Q: What is the target, and where does the binder sit?

A: It is a nucleoside-diphosphate kinase from the Terrabacteria group. A 63-residue minibinder lays two helices against a helical surface of the enzyme and extends its tail toward a nearby strand and loops. All structures and outcomes here are computed, with nothing measured in a lab.

Q: The target sequence is: MIEQCYVMVKPGFTKPEVIQKTINTIISKDFKLVDSSYIYYDEECARLHYIEKEVRPYFCELVKYLTSGPAFGMIFEGEDAVPAIRSIVEDLRHDLKVECNLQTDVMRNVLHCSSKTKVGNKMLELDTQREIALFYYLKEKTERL

The starting binder is: QREKDLDLLWRAMVVYYARNGYPAFDPDSPEGKAAFEEFLRKQGRSLEFIYENLLAIEGSDDF

Co-folded model of the target and the binder:
């Protein structure tokens, strides 16, 4: 099934070489880059991006991190894009941590990628749709400035 | 906070659909909001449905 996947280079890691390596790696696996932009999450958008985690003790730190500087959002499209690109991103994240010479945890781990979500007995697209919607909303705000 | 979250979700989803070839709904008018809610209703959805399903996502510590 053709679907879209959101990939984001997280704040603090948005150097051009990181962005270009991410794009090149994913498109080399036959995924199409639909759109991309630097974006600035504000608190309300960062909250909604992670809203299912609101009840977790790390939520405030997560929102503070996502709002701490520019991110680079990317929308890819292709066959089974979410699970396939998620696997690509896992490998790529490993390589990028080495190249960035960084000590990272699961929060500051260079890349975010959409995941498949489950509510009850269904796999739902709402997680990815919310991420893409916020990306376009934030991109549109930047373009108006 | 729920109202703020729903307002933002509405505004973001309007942009999402506009970028995917659907009509642009005016996010700053009651008529635009009503039209978007009817658009979702015809697809069997509502903003509240979307929001509550996001909250119900079974957890992971994947960021």
């Amino acid at each position: 099934m053709i679907e879209q996947c959101y990939v984001m280079v997280k704040p603090g890691f948005t150097k051009p070489e990181v962005i270009q390596k991410t794009i090149n790696t994913i498109i080399s696996k036959d995924f199409k880059l639909v759109d991309s932009s630097y974006i600035y999450y504000d608190e309300e958008c960062a909250r909604l991006h992670y809203i299912e985690k609101e009840v977790r003790p790390y939520f405030c730190e997560l929102v503070k991190y996502l709002t701490s500087g520019p991110a680079f959002g990317m929308i890819f499209e292709g066959e089974d894009a979410v699970p396939a690109i998620r696997s690509i991103v896992e490998d790529l994240r490993h390589d990028l941590k080495v190249e960035c010479n960084l000590q990272t945890d699961v929060m500051r781990n260079v890349l975010h990628c959409s995941s498949k979500t489950k509510v009850g007995n269904k796999m739902l697209e709402l997680d990815t749709q919310r991420e893409i919607a916020l990306f376009y909303y934030l991109k549109e705000k930047t373009e108006r400035l | 906070q729920r109202e703020k979250d729903l307002d933002l979700l509405w505004r973001a989803m309007v942009v999402y659909y506009a970028r995917n070839g659907y009509p642009a709904f005016d996010p700053d008018s009651p008529e635009g909001k009503a039209a978007f809610e009817e658009f979702l209703r015809k697809q069997g959805r509502s903003l509240e449905f979307i929001y509550e399903n996001l909250l119900a996502i079974e957890g992971s510590d994947d960021f």

In the first trial, does the binder with Y16A, R19L and N53R retain, exceed or fall short of the starting binding?

A: It is predicted to fall far short. Originally, Tyr16 rests on target Gln129, Ile132 and Ala133, Arg19 pairs with target Asp35 and Glu143, and Asn53 meets target Leu126. The variant cannot be placed reliably, so its contacts are unknown and no single replacement takes the blame.

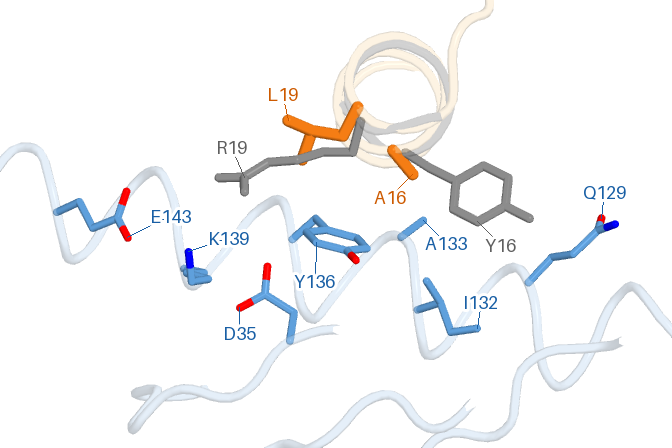
R19L and Y16A near target Asp35, Ile132 and Tyr136, with old side chains gray, new ones orange and target residues blue. Each close-up shows one of several predicted models, with close polar atoms joined by dashes; a bond that most other predictions lack is treated as absent in the text.

Q: Is I57N predicted to bind more strongly?

A: No, it appears comparable. Ile57 lies against target Glu52 and Asp127, whereas asparagine meets target Thr117 and hydrogen bonds to the Lys118 backbone. Gains and losses may cancel.

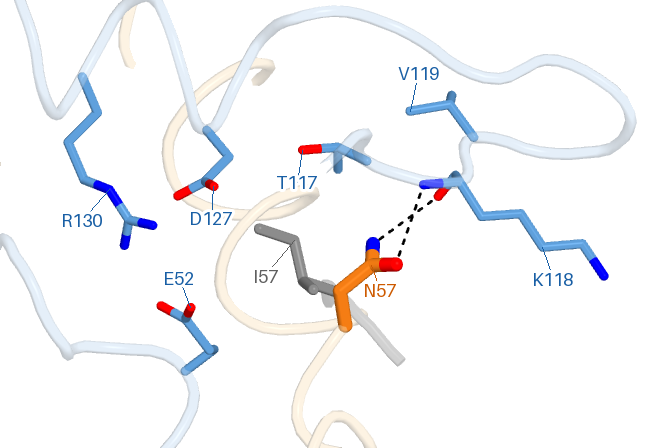
I57N near target Glu52, Thr117, Lys118 and Asp127.

Q: What is the expected outcome of K4E with D61P?

A: Likely comparable, so the start remains the current lead. Lys4 only grazes target Glu44, as Asp61 does target Tyr58 and Val106. Neither replacement makes a lasting contact.

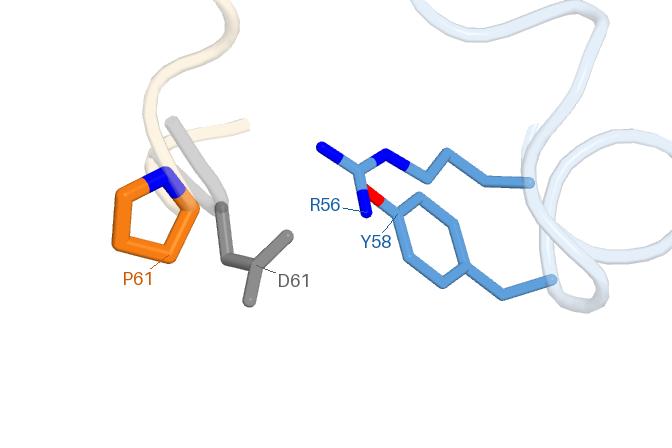
D61P near target Arg56 and Tyr58.

Q: Evaluate Q1H with D62N: better binder, worse or equivalent?

A: A better binder by prediction, and both replacements carry forward. Position 1 still touches target Arg47. Asn62 trades aspartate's salt bridge with target Arg86 for hydrogen bonds to Arg86, Ser115 and the Cys113 backbone. An amide both donates and accepts hydrogen bonds, which may suit this site, though the trial does not isolate it.

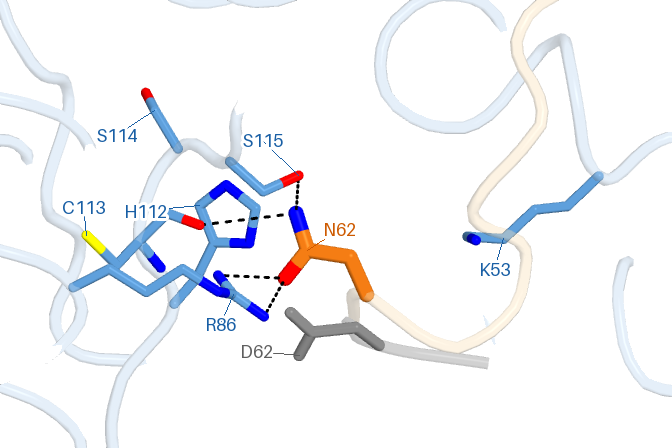
D62N near target Arg86, Cys113 and Ser115.

Q: Could R11N, F49M and F63T cost the binder some grip?

A: Yes, the modelled grip loosens. Position 11 still meets target Tyr137, and position 49 has no stable contact either way. Thr63 adds hydrogen bonds but gives up the ring's packing against target Lys53, Tyr58 and Val106, a plausible but unproven cause.

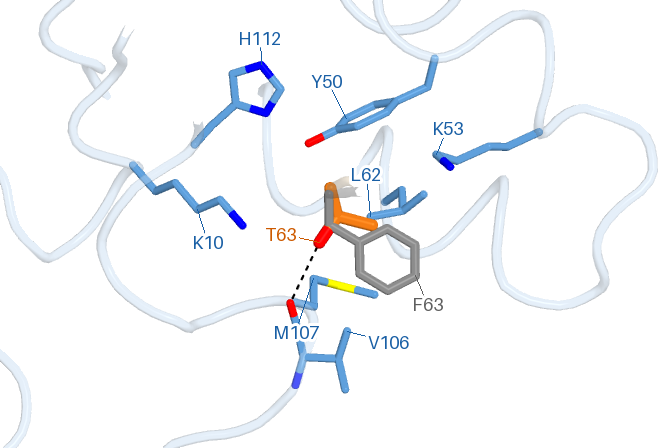
F63T near target Lys53, Leu62 and Val106.

Q: Do R19K, I50M and N53A together retain, exceed or fall short of the current lead's binding?

A: They are predicted to exceed it, and all three are kept. Lys19 stays on target Tyr136, losing salt bridges to Asp35 and Glu140 but also a close approach to the positive Lys139. Met50 keeps contact with target Leu126, Ala53 mostly withdraws from it, and binder Ile57 gains target Leu124. The credit cannot be divided.

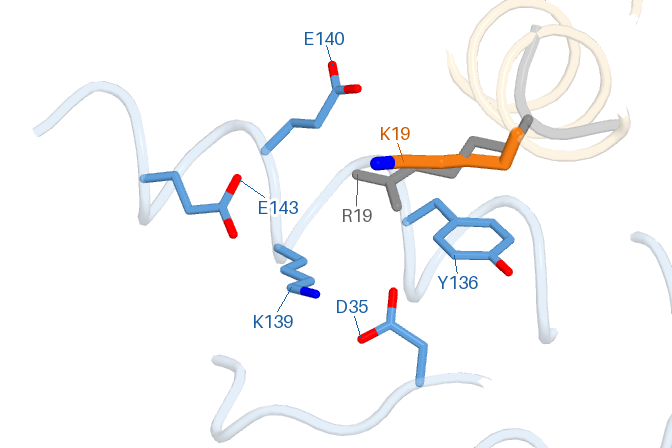
R19K near target Asp35, Tyr136, Lys139 and Glu140.

Q: Is L54Y predicted to bind more strongly?

A: No, it appears to bind more weakly. Tyrosine keeps leucine's contacts with target Leu126 and Arg130 and adds a hydrogen bond to the Leu126 backbone, but binder Ile57 loses target Leu124. The larger ring may disturb neighbouring packing.

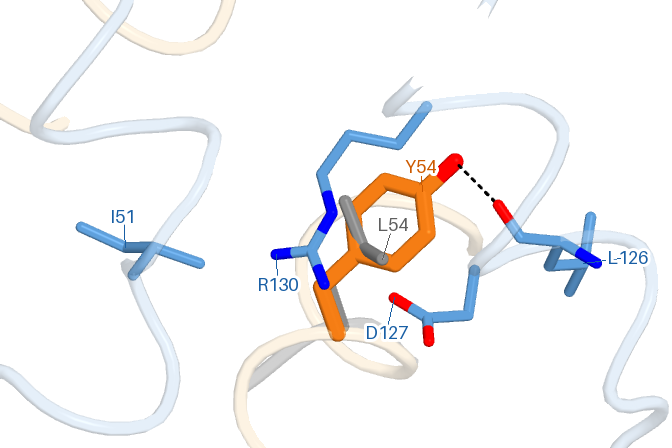
L54Y near target Leu126 and Arg130.

Q: What is expected of A24R?

A: Binding is likely improved, and this becomes the current lead. Ala24, in a binder loop, has no consistent partner, while arginine forms a salt bridge with target Glu140. That attraction apparently outweighs the nearness of target Arg144.

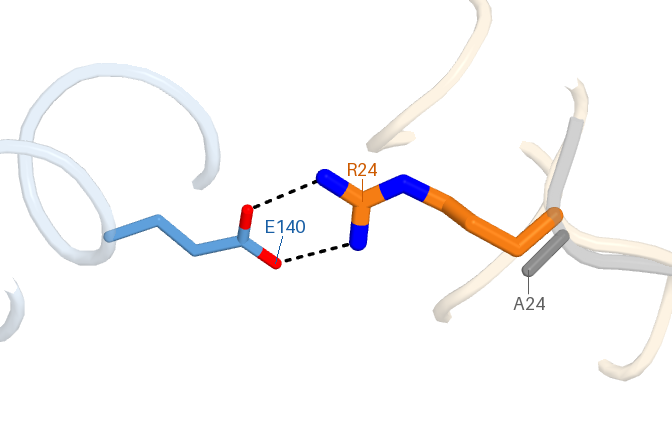
A24R near target Glu140.

Q: Is K19S a better binder, a worse one or equivalent?

A: A worse one, as modelled. Both lysine and serine touch target Tyr136, so the contacts do not explain it. Perhaps a longer side chain covers the ring better.

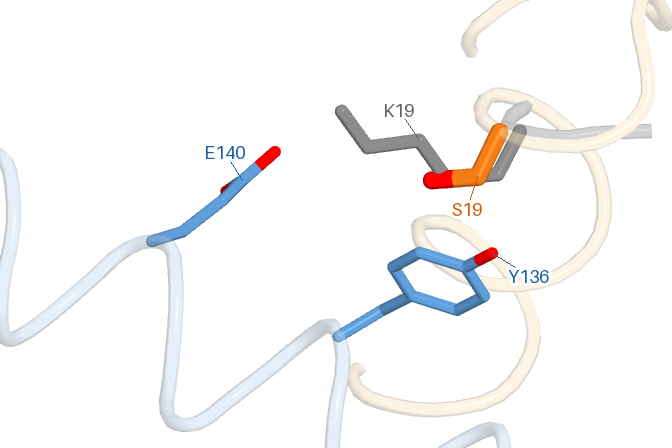
K19S near target Tyr136 and Glu140.

Q: Could K19R loosen the grip?

A: No, the predicted grip stays as before, and Lys19 remains. Arginine keeps target Tyr136 and regains salt bridges with Asp35 and Glu140, possibly offset by repulsion from target Lys139.

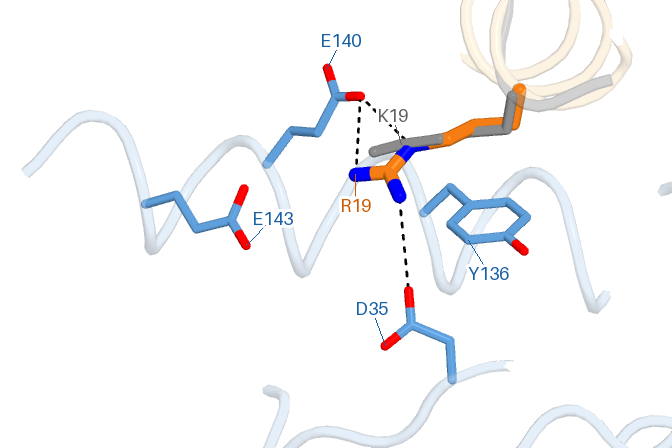
K19R near target Asp35, Tyr136 and Glu140.

Q: Does L54M match, exceed or fall short of the current lead?

A: Its computed binding falls short. Methionine keeps target Arg130 but shifts from Leu126 to Ile51. Binder Tyr16, Met50 and Ile57 lose target Gln129, Leu126 and Leu124 respectively. New contacts form elsewhere, suggesting the binder settles differently.

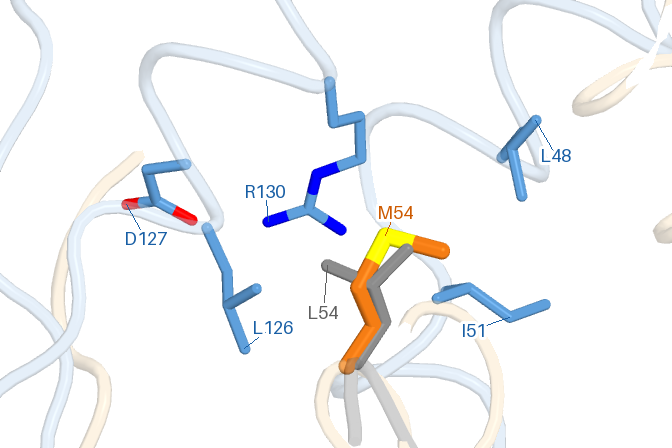
L54M near target Ile51, Leu126 and Arg130.

Q: Are M13A, L54F and S60D together predicted to strengthen binding?

A: No, it appears much weaker. Ala13 loses a faint touch on target Ala133, Phe54 keeps target Leu126 and Arg130, and Asp60 gains a salt bridge with target Lys53. Binder Tyr16, Met50 and Ile57 lose the same contacts as with L54M, which casts suspicion on position 54 without isolating it.

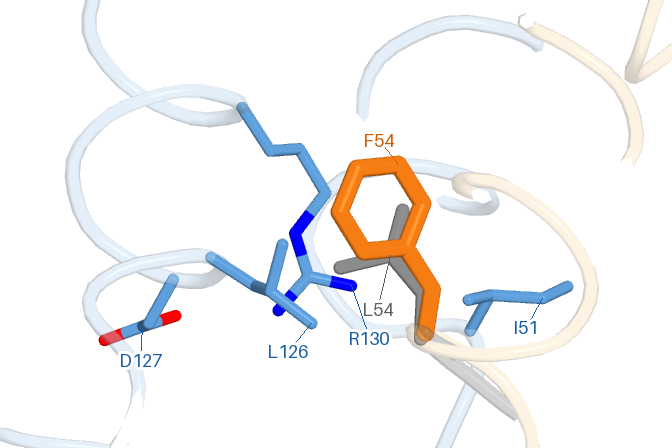
L54F near target Leu126 and Arg130.

Q: What outcome is expected for A12M?

A: Likely comparable, so Ala12 stays. Methionine keeps alanine's contacts with target Ala133, Leu134 and Tyr137 and adds Leu48 and Arg130, while binder Leu8 loses target Leu134. There seems to be room for bulk but no reward.

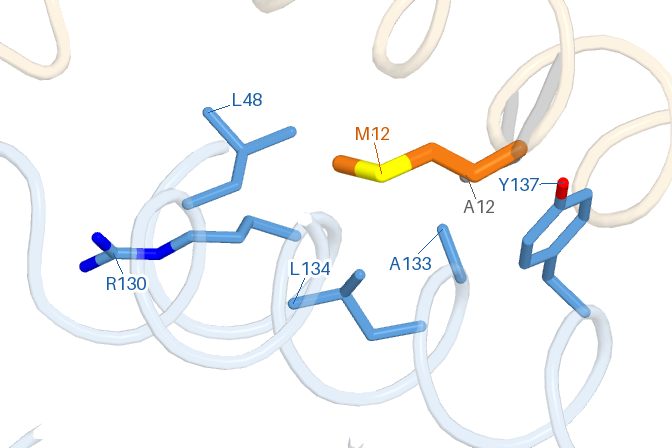
A12M near target Leu48, Ala133, Leu134 and Tyr137.

Q: Evaluate V15T with A56N: better, worse or equivalent?

A: Equivalent in the prediction. Thr15 keeps valine's contacts with target Tyr136 and Glu140 but drops Tyr137. Position 56 goes from no regular contact to merely brushing target Val119.

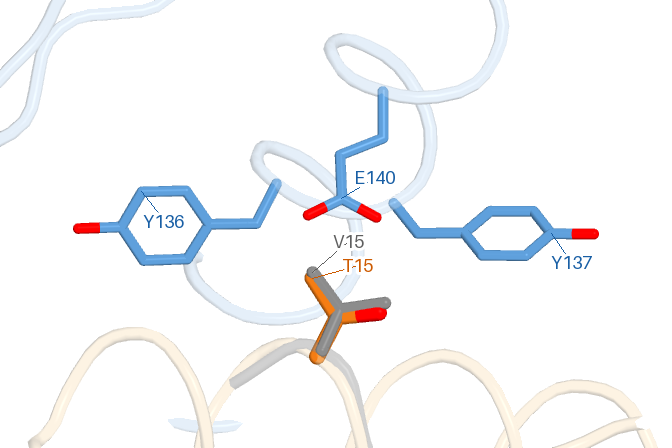
V15T near target Tyr136, Tyr137 and Glu140.

Q: Could Y51W with L54F cost some grip?

A: Yes, the predicted grip loosens greatly. Binder Trp51 presses on target Ile51, which tyrosine only skims. Phe54 keeps leucine's partners, but binder Ile57 loses target Leu124, and binder Asp5 nears the like-charged target Glu54. Two larger side chains may shift the fit.

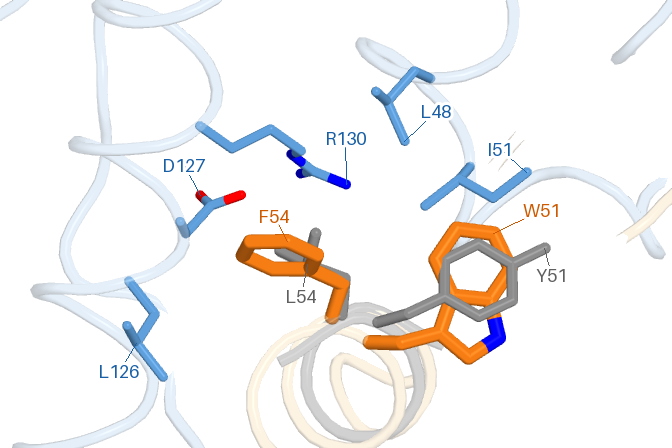
L54F and Y51W near target Ile51, Leu126 and Arg130.

Q: Do D5Y, K19V and L54K retain, exceed or fall short of the current lead's binding?

A: They fall far short, as computed. Tyr5 replaces a salt bridge to target Arg47 with packing on Arg47, Leu48 and Ile51. Val19 still meets target Tyr136, while Lys54 leaves target Leu126 and Arg130 for Ile51 and Glu52. Any of the three could contribute.

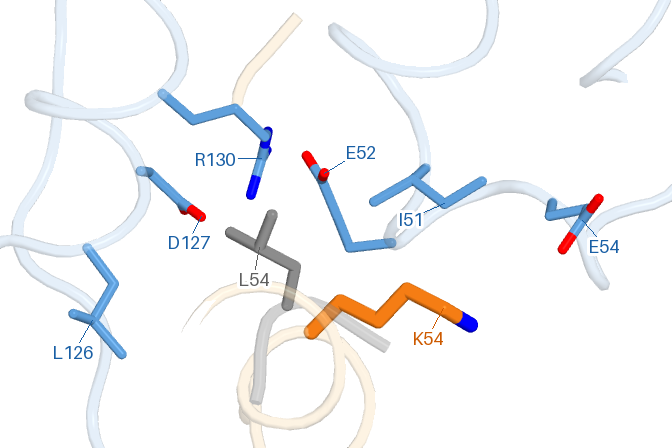
L54K near target Ile51, Glu52, Leu126 and Arg130.

Q: Is R45L with F63V predicted to bind more strongly?

A: No, it appears comparable. Leu45 loses the hydrogen bond to target Gln129. Val63 gives up target Tyr58 but keeps Lys53, Leu62 and Val106 and adds Tyr50, while binder Asp61 pairs with target Arg56. Valine preserves more packing than the similarly sized threonine, hinting that nonpolar character matters here.

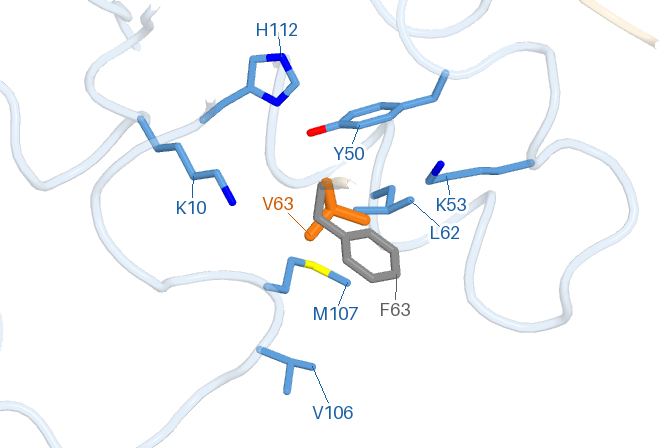
F63V near target Tyr50, Lys53, Leu62 and Val106.

Q: What is the expected outcome of M50I with N62W?

A: Binding is likely impaired. Position 50 touches target Leu126 either way. Trp62 lies against target Arg86 and Ser115 but lacks asparagine's hydrogen bonds to them and to Cys113. That loss may be responsible, though M50I cannot be cleared.

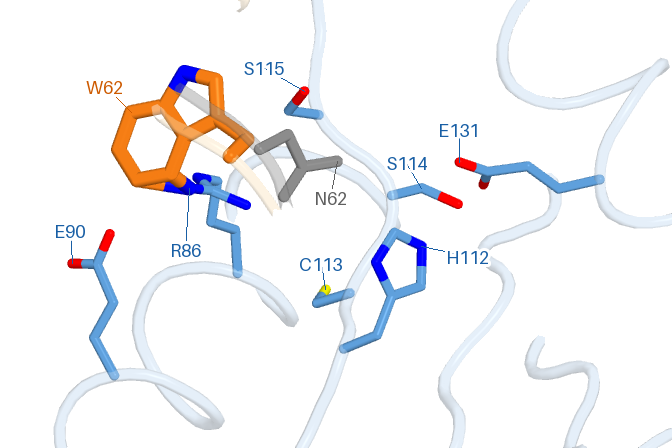
N62W near target Arg86, Cys113 and Ser115.

Q: And N62Q: better binder, worse or equivalent?

A: Equivalent by prediction, so Asn62 stays. Glutamine keeps the hydrogen bond to target Arg86 and loses those to Ser115 and Cys113. New contacts from binder Gly59 and Asp61 to target Arg56 and Tyr58 may compensate.

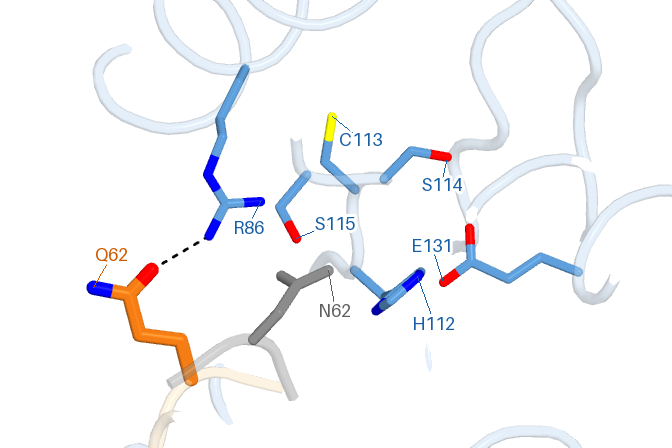
N62Q near target Arg86, Cys113 and Ser115.

Q: Which design is best overall?

A: The one carrying Q1H, R19K, A24R, I50M, N53A and D62N. It is predicted to bind far better than the start, with a confidently modelled interface.

Its sequence is: HREKDLDLLWRAMVVYYAKNGYPRFDPDSPEGKAAFEEFLRKQGRSLEFMYEALLAIEGSDNF

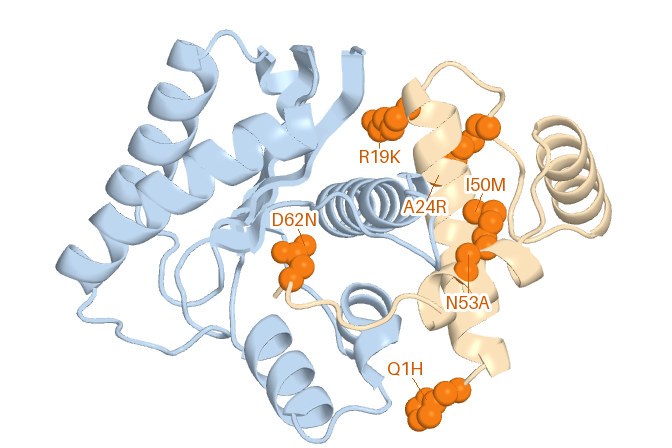
The final complex, with the target pale blue, the binder pale orange and side chains that differ from the start as orange spheres.

Q: What does this target want from a binder?

A: The predictions favor a largely nonpolar face on the first helix, with binder Leu8, Ala12, Val15 and Tyr16 covering the target around Leu48, Ala133 and Tyr137. Charged residues flank it: binder Asp5 pairs with target Arg47, and binder Arg24, the only gain shown in isolation, with target Glu140. At position 19, lysine or arginine fares better than serine against target Tyr136.

On the third helix, they favor leucine at position 54, against target Leu126 and Arg130. In the tail, they lean toward an amide at 62 that hydrogen bonds to target Arg86, and a nonpolar side chain at 63 against target Leu62 and Val106.

The clearest thing to avoid is replacing binder Leu54: tyrosine and methionine each weaken predicted binding, and phenylalanine and lysine appear only in much poorer combinations. Tryptophan at 62, threonine at 63 and alanine at 16 also look unfavorable, although each comes only alongside other replacements.